# Exploring side chains in a minibinder for RsbW

The target is the serine/threonine-protein kinase RsbW.

Target sequence: MTDAKRSLLFSSPPDDVDAVHEFLEQVWQANPGVGEFDRMAFETALIELAANVIQHASGEGGVTCVLSVTSDANGLHASLSDTADAGGVVLVDRAMPGELSESGRGIALIQALVDELRYERVDERNVWTISKAPQAIEPPPA

Starting binder: SIIDKKVEELIEEAKKRNKFFGKILELLFENAKGKTNKVILKPQQGLMKILVSLTFPEKEQEKYKNILDEFFDKLMN

In silico complex, binder last:
């Protein structure tokens, strides 16, 4: 069963990653069946990605983003499109963290937390795609 | 710093028990250092504490969670 797609439009400035956090709280309320590890890993990855996009664009006077999230039997899926120039954030192989720049360490973290992270440039927008399949991990104690 | 060293020791002990969870803990630690933004740091703190619960015997978990809380309090304050 596929849940409805939820989307957030935000611009930084004046928005920041608080907008993403607040949006994700609504997503989790709408999808109570998502395990705690999956929720926390996906949220950590999305917050890190959005933070990198916002930071890159700060030198250009800002960015407008659309974040979309769905949850289905195959797990969690998101896309983040933004209006910044191309090439601000790059994918890395599974390099050792100590050899990477700060943004490269952030991408390495995202790649470790999710099953897929893709980037493409479409019509003057950057489009990031993330997916995470359900992971069979018991919730932590209350 | 002293607390950073304690987290490094925590990570090394975690790797002995579960290499995958230890690697994620290491990446979270390296990514969190130098940041102060609570919205970025809170999910990382929560995820590291979940990993401690999944990696260590119950008797050891409180010690490691307290180490993580001290580390993140330093970053956010």
């Amino acid at each position: 069963m596929t849940d409805a797609k939820r989307s957030l439009l935000f611009s930084s400035p004046p928005d920041d990653v608080d907008a993403v956090h607040e949006f994700l709280e609504q997503v989790w309320q709408a999808n109570p069946g998502v395990g705690e590890f999956d929720r926390m890993a996906f949220e950590t990855a999305l917050i890190e990605l959005a933070a990198n996009v916002i930071q890159h664009a700060s030198g250009e006077g800002g960015v407008t983003c659309v974040l979309s999230v769905t949850s289905d039997a195959n797990g969690l899926h998101a896309s983040l499109s933004d209006t910044a120039d191309a090439g601000g954030v790059v994918l890395v192989d599974r390099a050792m963290p100590g050899e990477l720049s700060e943004s490269g360490r952030g991408i390495a973290l995202i790649q470790a937390l999710v099953d897929e992270l893709r980037y493409e440039r479409v019509d003057e927008r950057n489009v990031w795609t993330i997916s995470k399949a359900p992971q069979a991990i018991e919730p932590p104690p209350a | 710093s002293i607390i950073d060293k304690k987290v490094e020791e925590l990570i090394e002990e975690a790797k002995k028990r579960n290499k995958f969870f230890g690697k994620i803990l290491e990446l979270l630690f390296e990514n969190a250092k130098g940041k102060t933004n609570k919205v970025i740091l809170k999910p990382q703190q929560g995820l590291m504490k979940i990993l401690v619960s999944l990696t260590f015997p119950e008797k050891e978990q409180e010690k490691y969670k307290n180490i993580l809380d001290e580390f993140f309090d330093k970053l956010m304050n």

Every structure and binding outcome here is a computational prediction, not a measurement.

## 1. K23→Y and L54→M

This mutant's predicted affinity comes out about even with the starting design, which stays the incumbent. Y23 removes a positive charge near the target's R94, while binder position 54 switches from target I137 to F37. Other hydrophobic contacts come and go, so gains and losses may cancel.

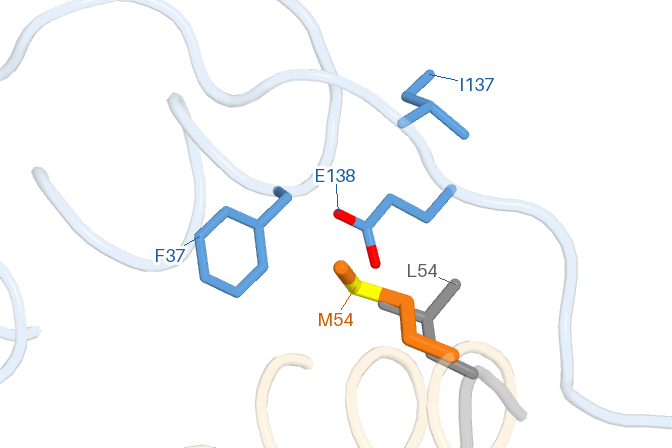
L54→M beside target F37, I137 and E138, with the old side chain gray, the new one orange and the target's residues blue. The close-ups each come from a single predicted structure, whose polar contacts are dashed; only those that persist from model to model count as bonds in the text.

## 2. K23→E

The modelled complex binds far more tightly, and this mutant becomes the incumbent. The lysine, in the binder's second helix, sat near the like-charged target R94. Glutamate makes no lasting contact but may offer longer-range attraction. Tyrosine also removed the charge, without a gain, so either reversal matters or L54→M masked a benefit.

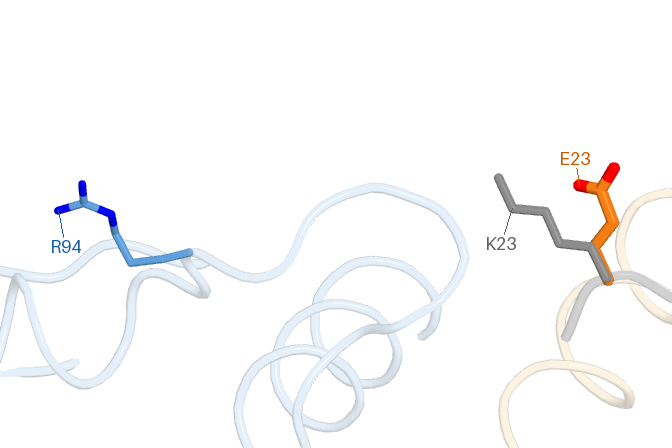
K23→E shown with the target's R94.

## 3. L28→M and P57→L

The binder is predicted to lose a great deal of affinity. Both positions keep their target partners, L109 and A142 respectively, but binder P43 stops resting against target T44. Methionine may fit less snugly, or the loop may need proline's rigidity.

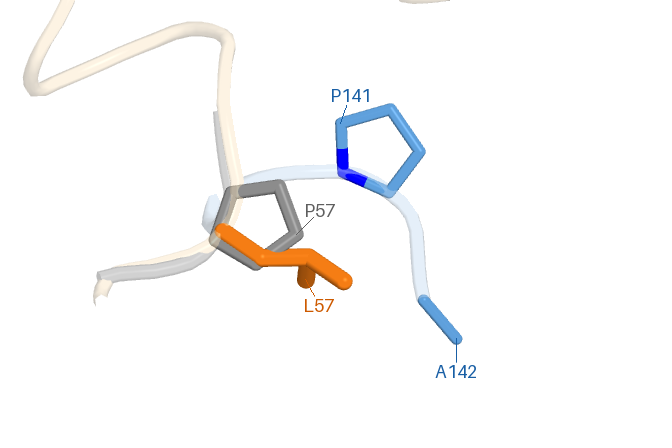
P57→L next to target P141 and A142.

## 4. L54→F and T55→S

Computed affinity falls behind the incumbent's. In the binder's third helix, F54 meets target F37 and I137 as leucine did, while S55 only grazes target P140. Binder P57 parts from target A142, suggesting that the pair disturbs the fit against the target's tail.

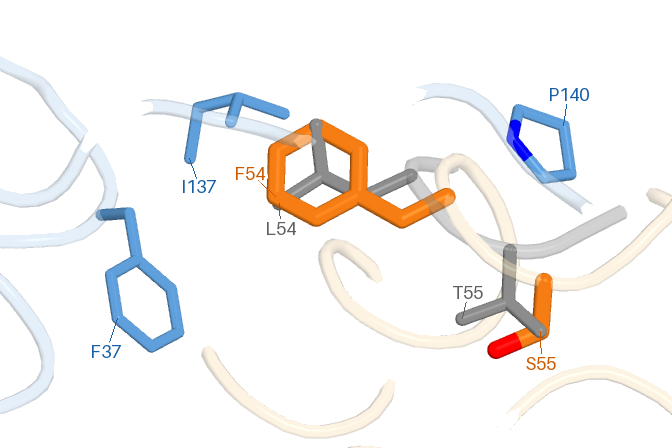
L54→F and T55→S with target F37, I137 and P140.

## 5. L54→Q

This complex is expected to bind far less tightly than the incumbent. Glutamine keeps target I137 but lets go of F37, and contacts with target T44, A51 and A142 vanish elsewhere. A polar amide probably suits this greasy patch poorly.

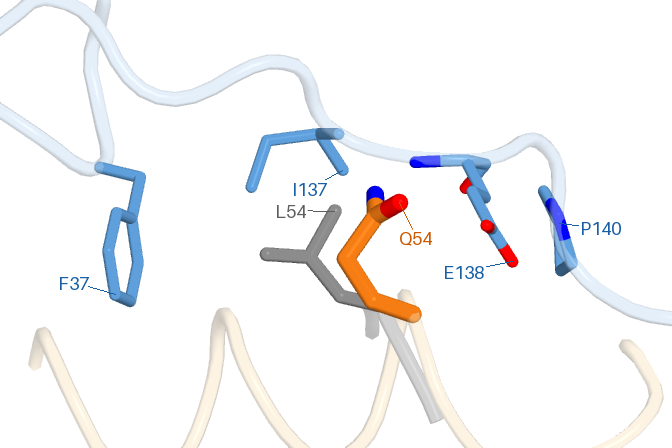
L54→Q among target F37, I137, E138 and P140.

## 6. K35→Y and V39→N

The mutant loses predicted affinity. Binder K35, in a loop, forms a salt bridge with target E48, which tyrosine exchanges for a hydrogen bond and packing. N39 gives up target V17 while hydrogen bonding to D18 and, through backbone, H21. The lost charge pair is a plausible cost, though neither replacement is tested alone.

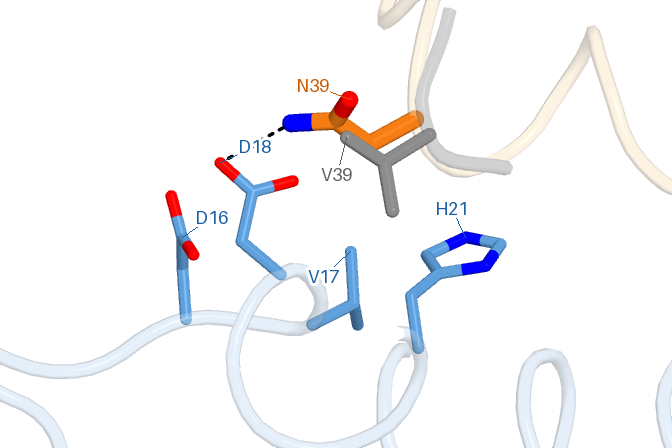
V39→N near target D16, V17, D18 and H21.

## 7. P57→E

Set against the incumbent, modelled affinity comes out behind. The binder's loop proline rests on target A142, whereas glutamate merely brushes P141 and A142. A flexible, charged chain seems a poor substitute for a compact ring beside these nonpolar residues.

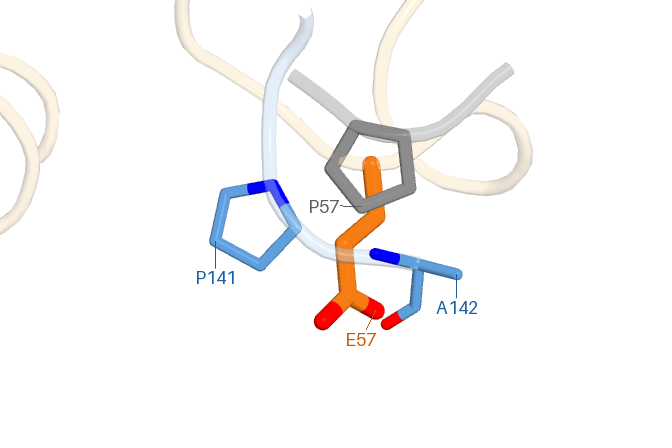
P57→E alongside target P141 and A142.

## 8. V39→T

The predicted complex binds about as tightly as the incumbent, which stays. Valine lies against target V17 and D18; the similarly shaped threonine keeps V17 and hydrogen bonds to D18. That bond may only repay the cost of displacing water.

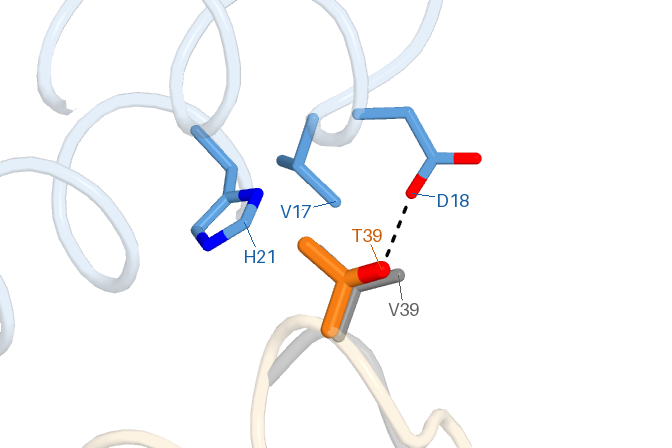
V39→T with target V17, D18 and H21.

## 9. Q44→Y and L54→I

The binder roughly keeps its computed affinity, and neither replacement is retained. Y44 turns glancing contacts into packing against target T44 and L109 and a hydrogen bond to E48. However, I54 loses target F37, and binder K35 moves its salt bridge from target E48 to E102. These shifts may offset one another.

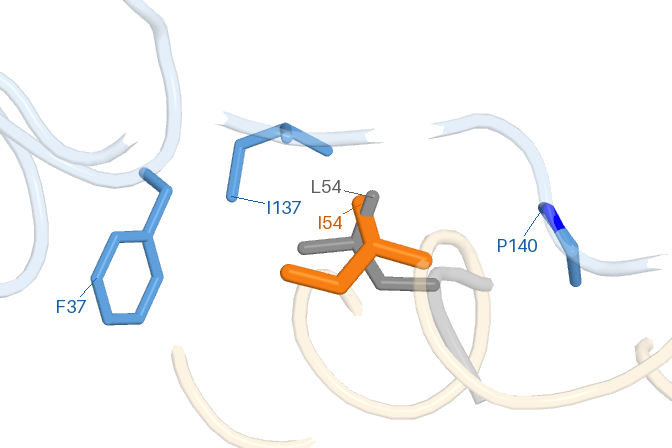
L54→I beside target F37, I137 and P140.

## 10. E30→Y and L47→W

Predicted affinity trails the incumbent's by a wide margin. Binder position 30 stays peripheral, but L47 nestles among target F37, M40, A41, T44 and L113. Tryptophan loses T44, and packing by binder P43 and P57 also lapses. The bulky ring may wedge the surfaces apart, although Y30 could contribute.

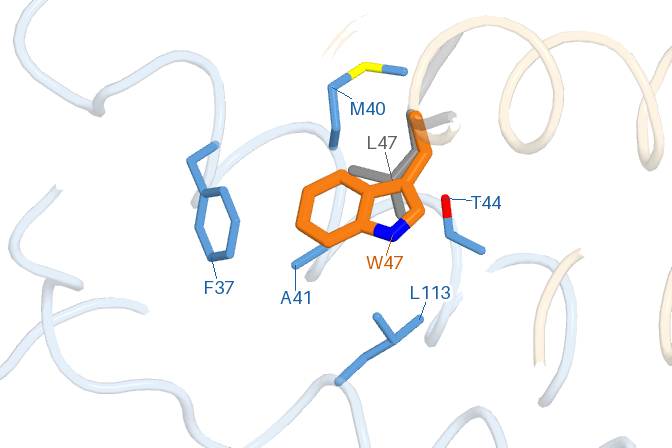
L47→W among target F37, M40, A41, T44 and L113.

## 11. F21→W

The modelled complex holds about as tightly as before, so the incumbent stands. Tryptophan preserves phenylalanine's contact with target F37 and reaches Q135, while binder L47 slips off target T44. There appears to be room for a larger ring, but little reward.

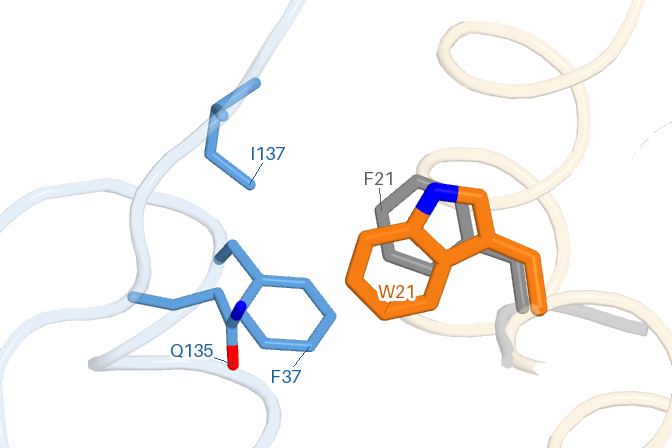
F21→W with target F37, Q135 and I137.

## 12. I24→H

The binder suffers a large predicted loss of affinity. Isoleucine only skims target F37, A112 and L113, and histidine skims just A112. Such light contacts hardly explain the drop; perhaps a polar ring upsets how the binder's second helix sits.

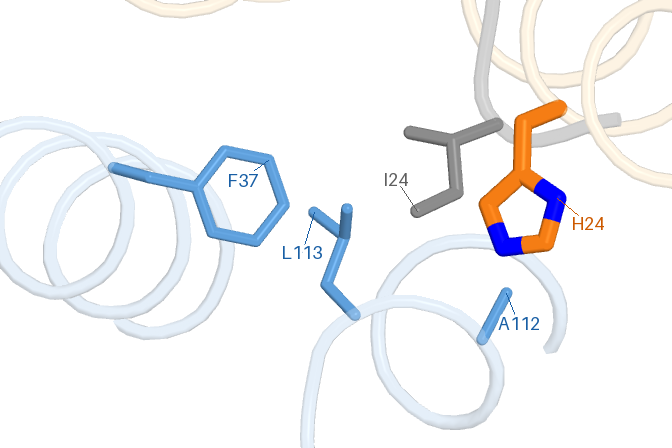
I24→H near target F37, A112 and L113.

## 13. P43→Y and Q44→V

This mutant's computed affinity ends up below the incumbent's. Proline's packing and backbone hydrogen bond with target T44 give way to tyrosine's hydrogen bonds with target H21 and E43 and contact with I47. V44 loses glutamine's light hold on the target. The new bonds apparently fail to replace the original close fit.

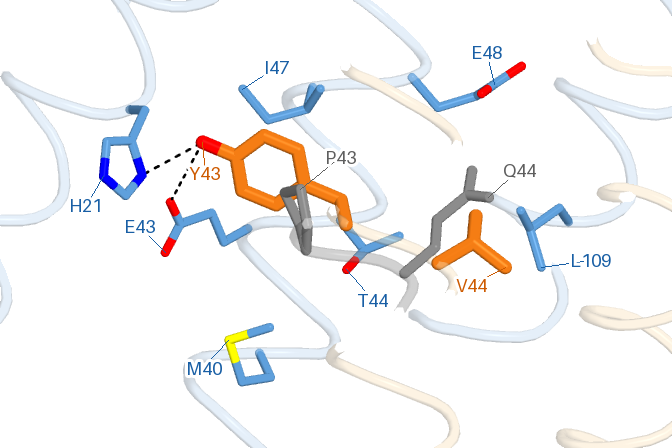
P43→Y and Q44→V with target H21, E43, T44, I47 and their neighbours.

## 14. I24→F

The complex is predicted to bind far less tightly. The mutant cannot be placed reliably on the target, so there are no new contacts to interpret. Together with histidine, this suggests that the space near target F37, A112 and L113 does not welcome rings, even hydrophobic ones.

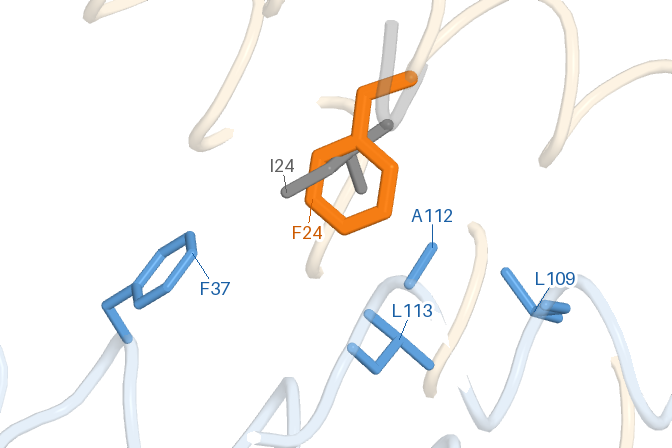
I24→F shown with target F37, L109, A112 and L113.

## 15. Q44→I and L47→Y

The binder's expected affinity drops sharply, and its position on the target becomes too uncertain to read contacts. Both mutants with an aromatic residue in place of binder L47 fare badly, hinting at a size limit near target M40 and A41, but each carries a second replacement.

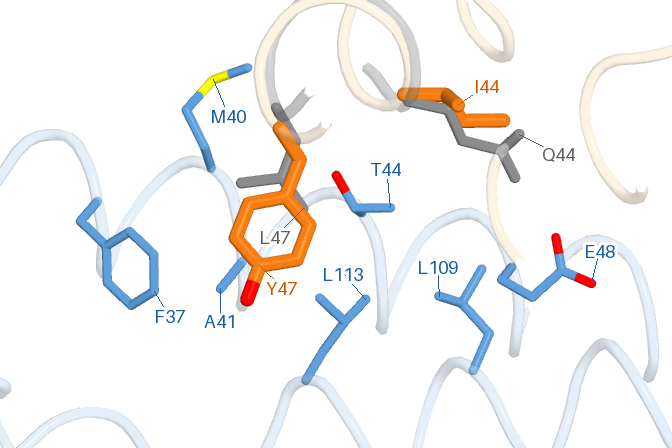
L47→Y and Q44→I with target F37, M40, A41, T44, E48, L109 and L113.

## 16. K35→R

Modelled affinity comes out roughly level, and the incumbent keeps its lysine. Arginine forms the same salt bridge with target E48, suggesting that positive charge matters more here than side-chain shape.

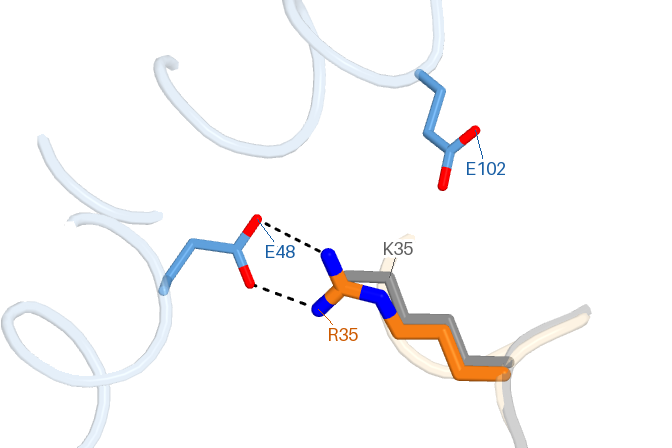
K35→R beside target E48 and E102.

## 17. L27→A and N31→E

The computed complex is much weaker than the incumbent's. Binder N31 hydrogen bonds to target E48, whereas glutamate brings a like charge next to it. Alanine also gives up leucine's faint contacts with target A108 and A112. Repulsion is a likely cause, though the smaller side chain may share the blame.

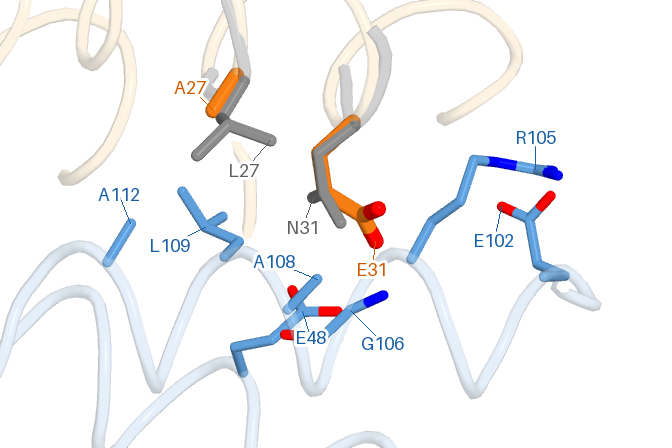
N31→E and L27→A with target E48, G106, A108, L109, A112 and nearby residues.

## 18. V39→G

The mutant gains predicted affinity and becomes the incumbent. Valine leaned on target V17 and D18, while glycine scarcely reaches them or I47. The contacts do not explain the gain, though removing a branched side chain might let the binder's third helix settle more comfortably.

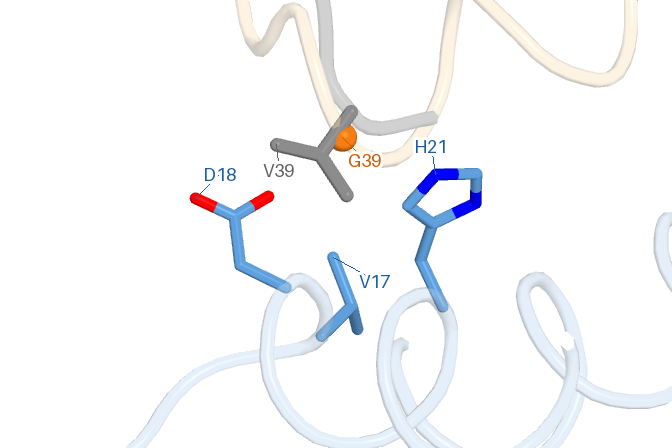
V39→G near target V17, D18 and H21.

## 19. F20→E and I50→L

Predicted affinity comes out ahead of the incumbent's, and both replacements are kept. Binder F20 had no regular partner, but glutamate hydrogen bonds to target Q135. L50 retains isoleucine's contacts with target E36 and M40 and adds F37. Either replacement, or both, could supply the gain.

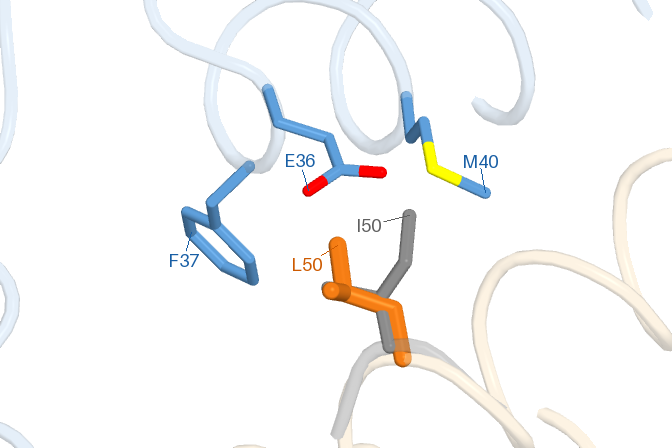
I50→L against target E36, F37 and M40.

## The resulting design

The best design carries F20→E, K23→E, V39→G and I50→L. It is predicted to bind far better than the starting binder, with a confidently modelled interface.

Final sequence: SIIDKKVEELIEEAKKRNKEFGEILELLFENAKGKTNKGILKPQQGLMKLLVSLTFPEKEQEKYKNILDEFFDKLMN

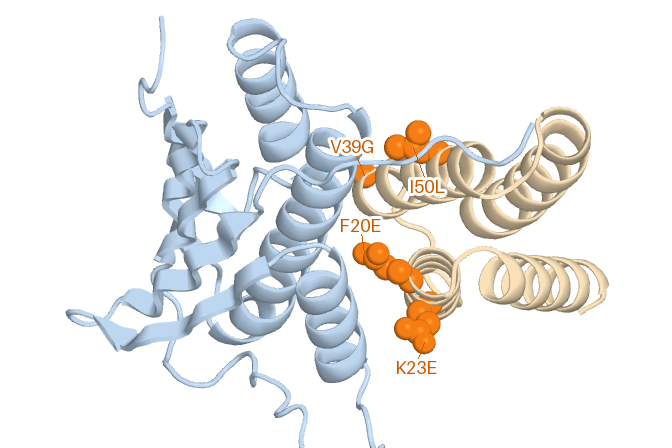
The final complex, with the target pale blue, the binder pale orange and side chains that differ from the start as orange spheres.

## What RsbW wants from a binder

The predictions favor moderately sized hydrophobic side chains around the target's F37 and M40. Binder L47 sits centrally, supported by F21, L50 and L51, while L54 covers target I137. Binder L27 and L28 cover target L109, and I40 meets target A51. Prolines appear to suit binder positions 43 and 57, beside target T44 and A142.

Around this core, they favor lysine or arginine at binder position 35 to pair with target E48, neutral asparagine at 31, and glutamate at 23, near target R94. Glycine is preferred at binder position 39, and glutamate at 20 does well together with L50.

The modelled results argue against rings at binder position 24, glutamine at 54 and glutamate at 57. Less directly, since the evidence comes from paired replacements, they also discourage aromatic bulk at 47 and a negative charge at 31.